The target is chloramphenicol phosphotransferase from bacteria, an enzyme that inactivates the antibiotic chloramphenicol by phosphorylating it. The binder is a minibinder of 74 residues. Nothing here has been measured: the structures are computed, and each reported effect rests on how a structure prediction model scores the interface.

Target sequence: MKAQSVAIVLNGASSAGKSSIAKAIQRLSSVPVLHASLDAFTDMFDWAAIGDESIRRECHSVGVANFHATLPLLASSRFPVVVDHVFEQHAWFEACRDSLKAKHTLFIGVRCPLSVLEQRERARGDRRIGLARWQFARVYQDKPYALEVDTSELTPNECAMSILRFASDAANG

The site mixes helices and loops. It is rich in positive charge (target R56, R57, R127, R128, R133 and R138), with acidic spots at D39, D43, E53, E88 and E94, and aromatic surface at W47, W92 and W134. H60 and H90 lie there too.

Starting binder sequence: MTLREWFVKNANLNLDEKEARYKTDEFSEFLMWESLPASEGYSSSGKGSGTFKLPEEFSDEELEELLEKFLAEQ

The predicted pose of the binder on its target:
Amino acid sequence: MKAQSVAIVLNGASSAGKSSIAKAIQRLSSVPVLHASLDAFTDMFDWAAIGDESIRRECHSVGVANFHATLPLLASSRFPVVVDHVFEQHAWFEACRDSLKAKHTLFIGVRCPLSVLEQRERARGDRRIGLARWQFARVYQDKPYALEVDTSELTPNECAMSILRFASDAANG
Amino acid sequence: MTLREWFVKNANLNLDEKEARYKTDEFSEFLMWESLPASEGYSSSGKGSGTFKLPEEFSDEELEELLEKFLAEQ
């Protein structure tokens, strides 16, 4: 990596394998890598304690906004950052891109056929049925992916190696 | 008809293309939240149990009612 740290942004539908890839990147990288997860920020609320749906929507918006506002700080060290995101709204992609504009940022499309996503969603049991289908229709559109990986064809380790090799090549020229 | 085409036609907000995209994204998320059952232990990130509707699973009457509710909150 050049002296300036890199940002790797993983975008994909629920159950596509983003967090597994992020963890594999951390494990396989020759340097420590910060894993910045959108879920970590939205999970700061105690959702079971919120009964009002309008308040839940507001809390969700706060979590997403706080994530984007904090990204410049999370990316400010000499260590690379892997951003684990799901661009459900185009405005979230723009906010993420703008938050990382001072960094060399690589957008990675984490793909998986819908039927496989739905099978993984059912097998997990910790996600609402239909979330993957809803996100699949919307999260990939109009993004400038430097690389795409298909998690039905590649393991998390293989995806991470491909991403790390691509990032190293881009940094060295 | 896509949800964006339906929204632009029915919302009467005089939006340019970029604004229409943003507002439709917000409306789609609103529909997702409205489809979620009240239950213990679920989160906005989709964690938890239960099932929600996709936009195409709402009837025209439901979409019109929810559009009024959405616009009233704007």

Three parts of the starting binder meet this site. Helix 2 (R21 to E34) lies along it, a long loop (L36 to E57) runs over the arginines, and helix 3 adds E73, which pairs with target R57.

Trial 1: E29Q

Problem: Would E29Q make the binder better? E29 sits on helix 2, where it hydrogen-bonds to target H60 and Q89 but lies close to E88, another negative charge.

Solution: Probably, yes. The mutant is predicted to bind better and becomes the best design so far. Q29 hydrogen-bonds to E88 and Q89 and packs against W92 and W134, though the H60 bond is gone. A likely reason is that neutral glutamine removes the repulsion with E88.

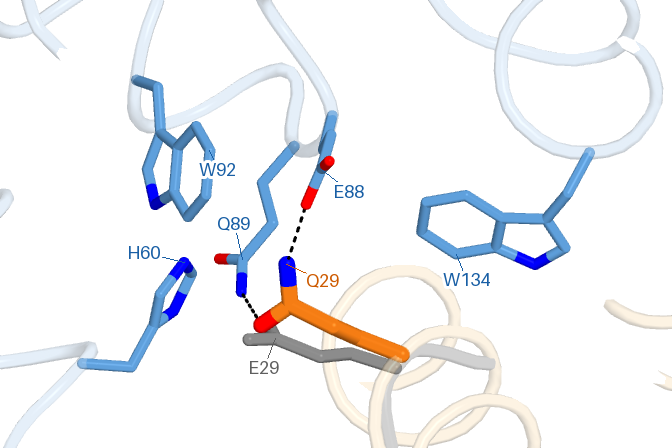
E29Q with the old side chain in gray, the new one in orange and target residues H60, E88, Q89, W92 and W134 in blue. In every panel, a dashed line is a polar contact in that particular model; some don't hold up in repeat predictions, and the text doesn't count them.

Trial 2: M32F

Problem: State whether M32F is favourable or unfavourable for binding. M32, on helix 2, packs against target W134.

Solution: Unfavourable, by prediction, so the mutation is dropped. F32 loses W134 and only grazes L131. Nearby, R21 gives up its packing on H90 and D142, while Y22 picks up contacts with both. Perhaps the rigid phenylalanine ring fits this spot less well than flexible methionine.

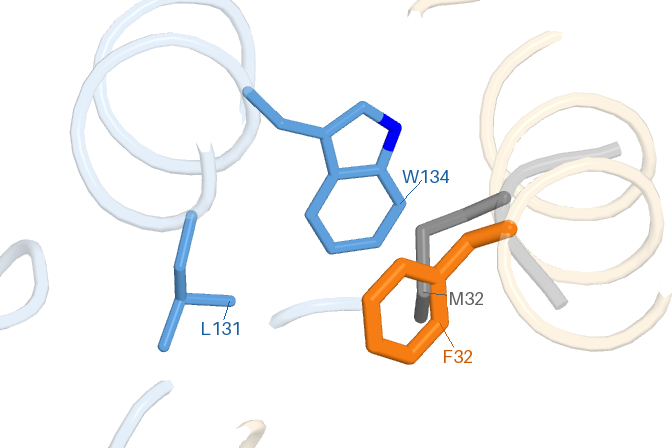
M32F, drawn with target residues L131 and W134.

Trial 3: E57M and E73N

Problem: Does the pair E57M and E73N reduce binding to the target? Loop residue E57 forms a salt bridge with target R133, and E73 on helix 3 forms one with R57.

Solution: Yes, it is predicted to reduce it, and the best design so far stays as it was. M57 has no lasting contact with the target and N73 is only loosely near R57. Losing two charge pairs is a plausible cause, but the mutant cannot say which matters more.

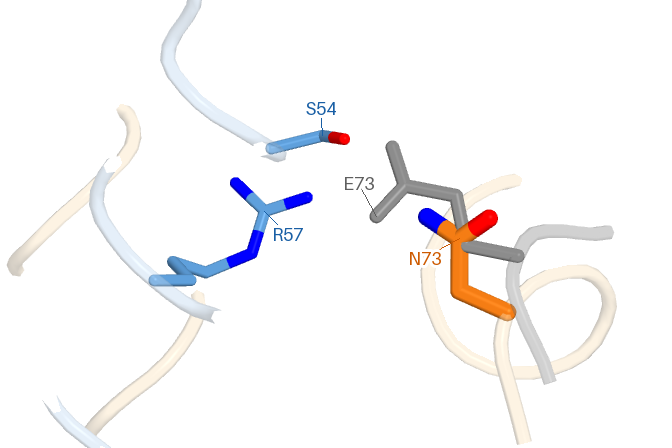
E73N, drawn with target residues S54 and R57.

Trial 4: S39Y

Problem: Is S39Y a neutral change as far as binding goes? S39 is a loop residue that makes only slight contact with target R56.

Solution: Yes, predicted neutral, and the mutation is not kept. Y39 finds no stable partner on the target. The side chain probably points at too little target surface for its size to count.

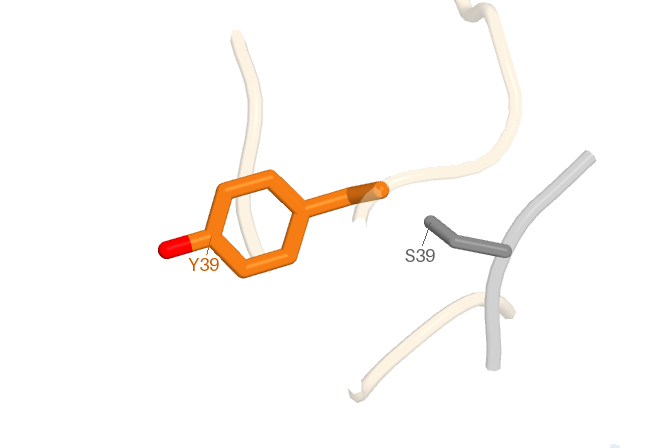
S39Y, with the old binder laid onto the new pose and no target residue close enough to be drawn.

Trial 5: A38K

Problem: Is the A38K variant a stronger or weaker binder than the best design so far? A38 sits in the loop, and its backbone hydrogen-bonds to target R56.

Solution: Neither; the prediction puts it about on par, and it is not carried forward. That backbone bond disappears, and K38 comes only loosely near E53. New backbone bonds from G41 to R128 and from F52 to R133 may offset the loss.

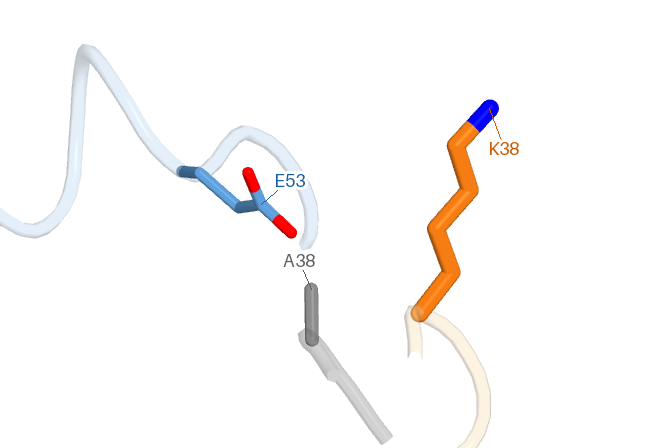
A38K, with the old binder laid onto the new pose and target residue E53 drawn.

Trial 6: L54Q

Problem: What would you expect L54Q to do to the strength of binding, if anything? L54, in the loop, packs against target R133 and W134.

Solution: Probably strengthen it. The mutant is predicted to be better and becomes the best design so far. Q54 still packs on R133 and adds a hydrogen bond to the backbone of G130, even as E57 loses its salt bridge with R133. A polar side chain probably suits this polar edge better than leucine.

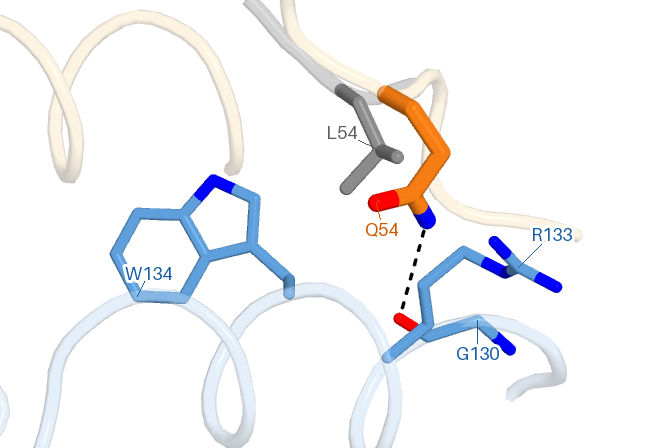
L54Q, drawn with target residues G130, R133 and W134.

Trial 7: R21H, S45N and E73S

Problem: Would R21H, S45N and E73S together make the binder better? On helix 2, R21 packs on target H90 and D142 and forms a salt bridge with D142. The backbone of loop residue S45 bonds to R127, and E73 pairs with R57.

Solution: Probably not; it looks worse, and none of the three is kept. H21 holds only H90, N45 makes just loose contacts, and S73 makes none. New contacts elsewhere, such as K18 pairing with E94, do not make up for this. The loss of two salt bridges may explain the drop, though the three mutations cannot be separated.

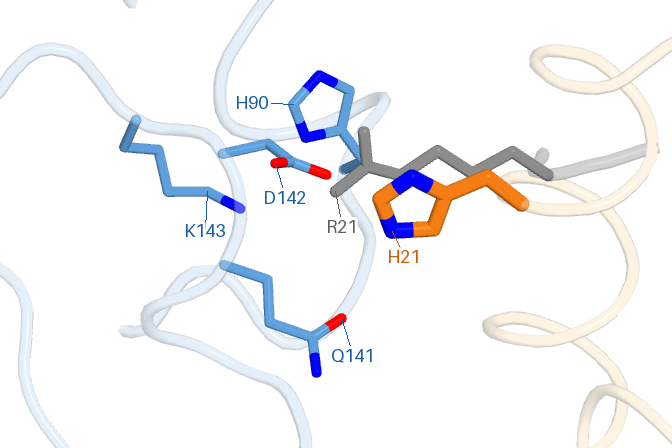
R21H, drawn with target residues H90, Q141, D142 and K143.

Trial 8: S28D, F52I and D60E

Problem: State whether S28D, F52I and D60E, taken together, are favourable or unfavourable for binding. S28, on helix 2, hydrogen-bonds to target R138. Loop residue F52 packs on R128, G130 and L131, and its backbone pairs with that of I129. D60, on helix 3, has no steady contact.

Solution: Favourable, by prediction, and all three mutations enter the best design so far. D28 now forms a salt bridge with R138. I52 keeps every contact of F52 and adds W134, while E60 still touches nothing. The new charge pair is a likely contributor, but the credit cannot be divided.

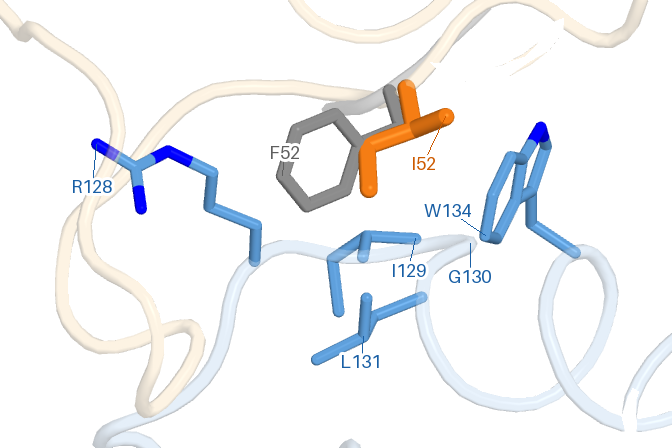
F52I, drawn with target residues R128, I129, G130, L131 and W134.

Trial 9: D25N

Problem: Does D25N reduce binding to the target? D25, on helix 2, packs on target Q89, and its side chain hydrogen-bonds to the backbone of H90.

Solution: Yes, it is predicted to reduce it, so D25 stays. N25 makes the same two contacts, so they do not explain the result. The lost negative charge might, but that is only a guess.

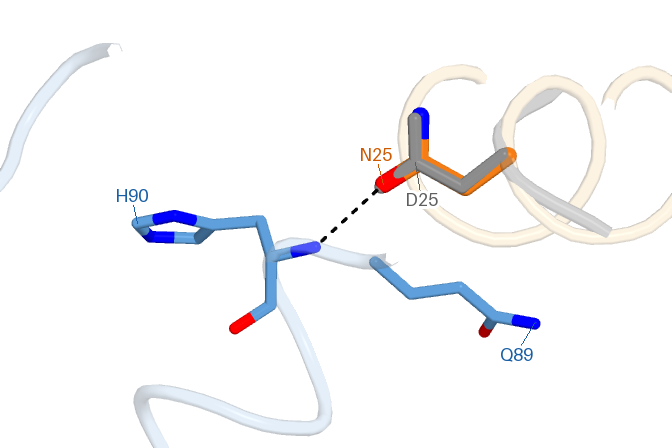
D25N, drawn with target residues Q89 and H90.

Trial 10: W33M and S39G

Problem: Is the pair W33M and S39G a neutral change as far as binding goes? W33, on helix 2, packs on target R57 and H60. S39, in the loop, has no steady contact.

Solution: No, it's predicted to be beneficial, and both mutations join the best design so far. M33 packs on the same two residues, and G39 comes loosely near W47, E53 and R56. E40 now pairs with R128, and Y42 hydrogen-bonds to E88. Flexible glycine may let the loop settle better, but the two mutations are not tested apart.

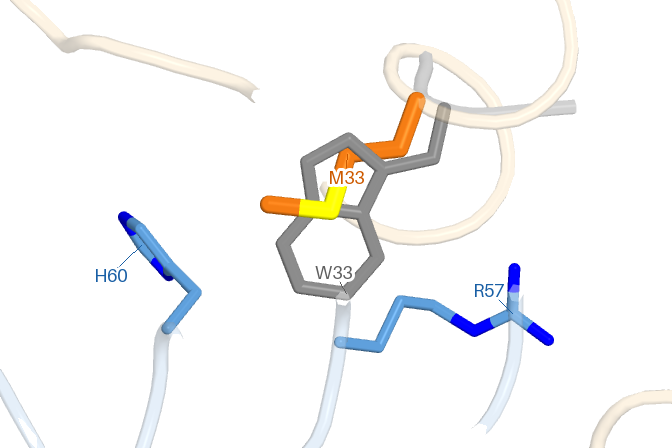
W33M, drawn with target residues R57 and H60.

Trial 11: E40P and Q54T

Problem: Is the variant with E40P and Q54T a stronger or weaker binder than the best design so far? Both residues are in the loop. E40 forms a salt bridge with target R128, and its backbone bonds to R56. Q54 bonds to the backbone of G130 and packs on R133 and W134.

Solution: Weaker, by prediction, and both mutations are dropped. P40 packs on A48 instead, T54 is only loosely near R133, and Y42 loses E88. Proline has no charge to offer R128, and threonine is shorter than glutamine; either could be to blame.

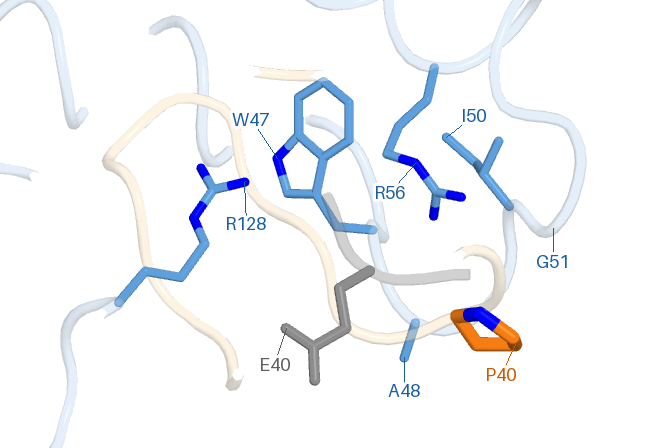
E40P, drawn with target residues W47, A48, I50, G51, R56 and R128.

Trial 12: E26S and Y42P

Problem: What would you expect E26S and Y42P together to do to the strength of binding, if anything? E26, on helix 2, makes only slight contact with target Q89. Loop residue Y42 packs on H60, E88 and L131 and hydrogen-bonds to E88.

Solution: Probably weaken it; the best design so far is unchanged. S26 is as loosely placed as E26 was. P42 packs on T42, W47 and H60 of the target, but E88 loses its bonds from both Y42 and S44. Proline cannot replace tyrosine's polar hydroxyl, which may be part of the cause.

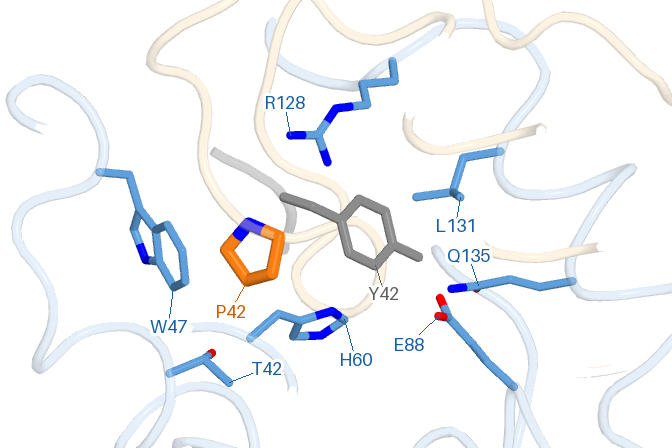
Y42P, drawn with target residues T42, W47, H60, E88, R128, L131 and Q135.

Trial 13: S45L, G48Q and E73Y

Problem: Would S45L, G48Q and E73Y together make the binder better? In the loop, the backbone of S45 bonds to target S14, D39 and R127, and that of G48 pairs with the backbone of D126. E73 forms its salt bridge with R57.

Solution: Probably not; it looks far worse, and all three are rejected. L45 has no steady contact, while Q48 and Y73 only skim R128 and R57. E40 also loses its salt bridge with R128. Larger side chains probably disturb a closely fitted loop, although the loss of E73's charge may add to the harm.

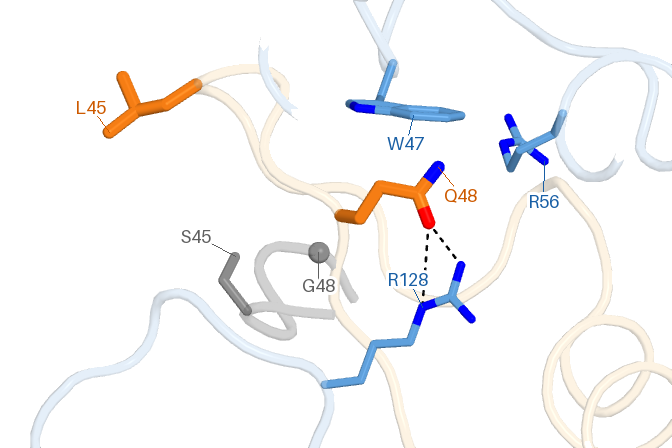
S45L and G48Q, with the old binder laid onto the new pose and target residues W47, R56 and R128 drawn.

Trial 14: G46A

Problem: State whether G46A is favourable or unfavourable for binding. G46 is a loop residue whose backbone pairs with the backbone of target R128.

Solution: Unfavourable, by prediction, so G46 remains. A46 loses that pairing and sits only loosely near D126, R127 and R128. Backbone bonds from S45 to S14 and from S49 to R128 go too. Even one added methyl group may be too much here.

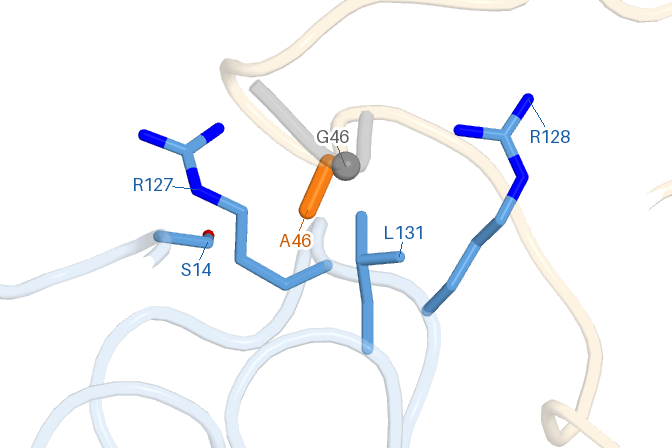
G46A, drawn with target residues S14, R127, R128 and L131.

Trial 15: Q29E

Problem: Does Q29E reduce binding to the target? Q29, on helix 2, hydrogen-bonds to target E88 and Q89 and packs on W92 and W134.

Solution: Yes, it is predicted to reduce it, and Q29 is kept. E29 bonds to H60 and Q89 but loses both tryptophans and again faces E88. Repulsion between the two negative charges is the likely reason, in line with the earlier swap in the other direction.

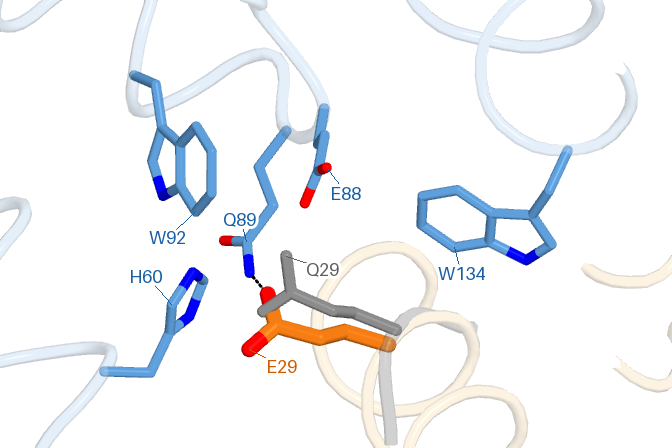
Q29E, drawn with target residues H60, E88, Q89, W92 and W134.

The overall best

Problem: Which design comes out on top?

Solution: The one carrying E29Q, L54Q, S28D, F52I, D60E, W33M and S39G. It is predicted to bind far better than the start.

Final binder sequence: MTLREWFVKNANLNLDEKEARYKTDEFDQFLMMESLPAGEGYSSSGKGSGTIKQPEEFSEEELEELLEKFLAEQ

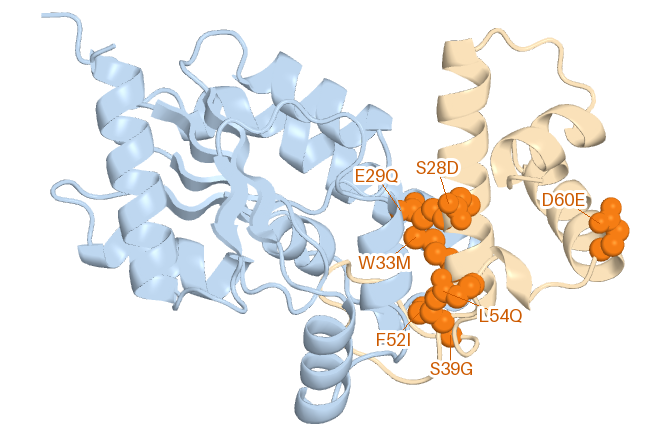
The whole final complex, with the target in pale blue, the binder in pale orange and the side chains that differ from the start as orange spheres.

What this target wants

Problem: What do the predictions favor in a binder for this site?

Solution: On helix 2, they favor a neutral, polar glutamine at position 29, beside target E88; this is the best-supported lesson, since the swap is tested alone in both directions. They also favor keeping D25 and M32, as the one replacement tried at each is worse. An acid at 28 can pair with R138, and methionine at 33 can hold R57 and H60, but both arrive alongside other mutations.

In the loop, backbone contacts with D126 to I129 matter, and small residues seem to suit them. G46 should stay glycine, and bulk at 45 and 48 is best avoided, though those two are only changed in company. Glutamine at 54 is favored over leucine, and isoleucine serves at 52. E40 and Y42 look worth keeping, with proline a poor prospect at either, again with some doubt. Positions 38 and 39 appear tolerant.

Acids facing the arginines are generally worth preserving. Every mutant that loses E73, the partner of R57, is predicted to be worse, but always with other changes. E57 is less clear, since its salt bridge with R133 disappears in one mutant that improves.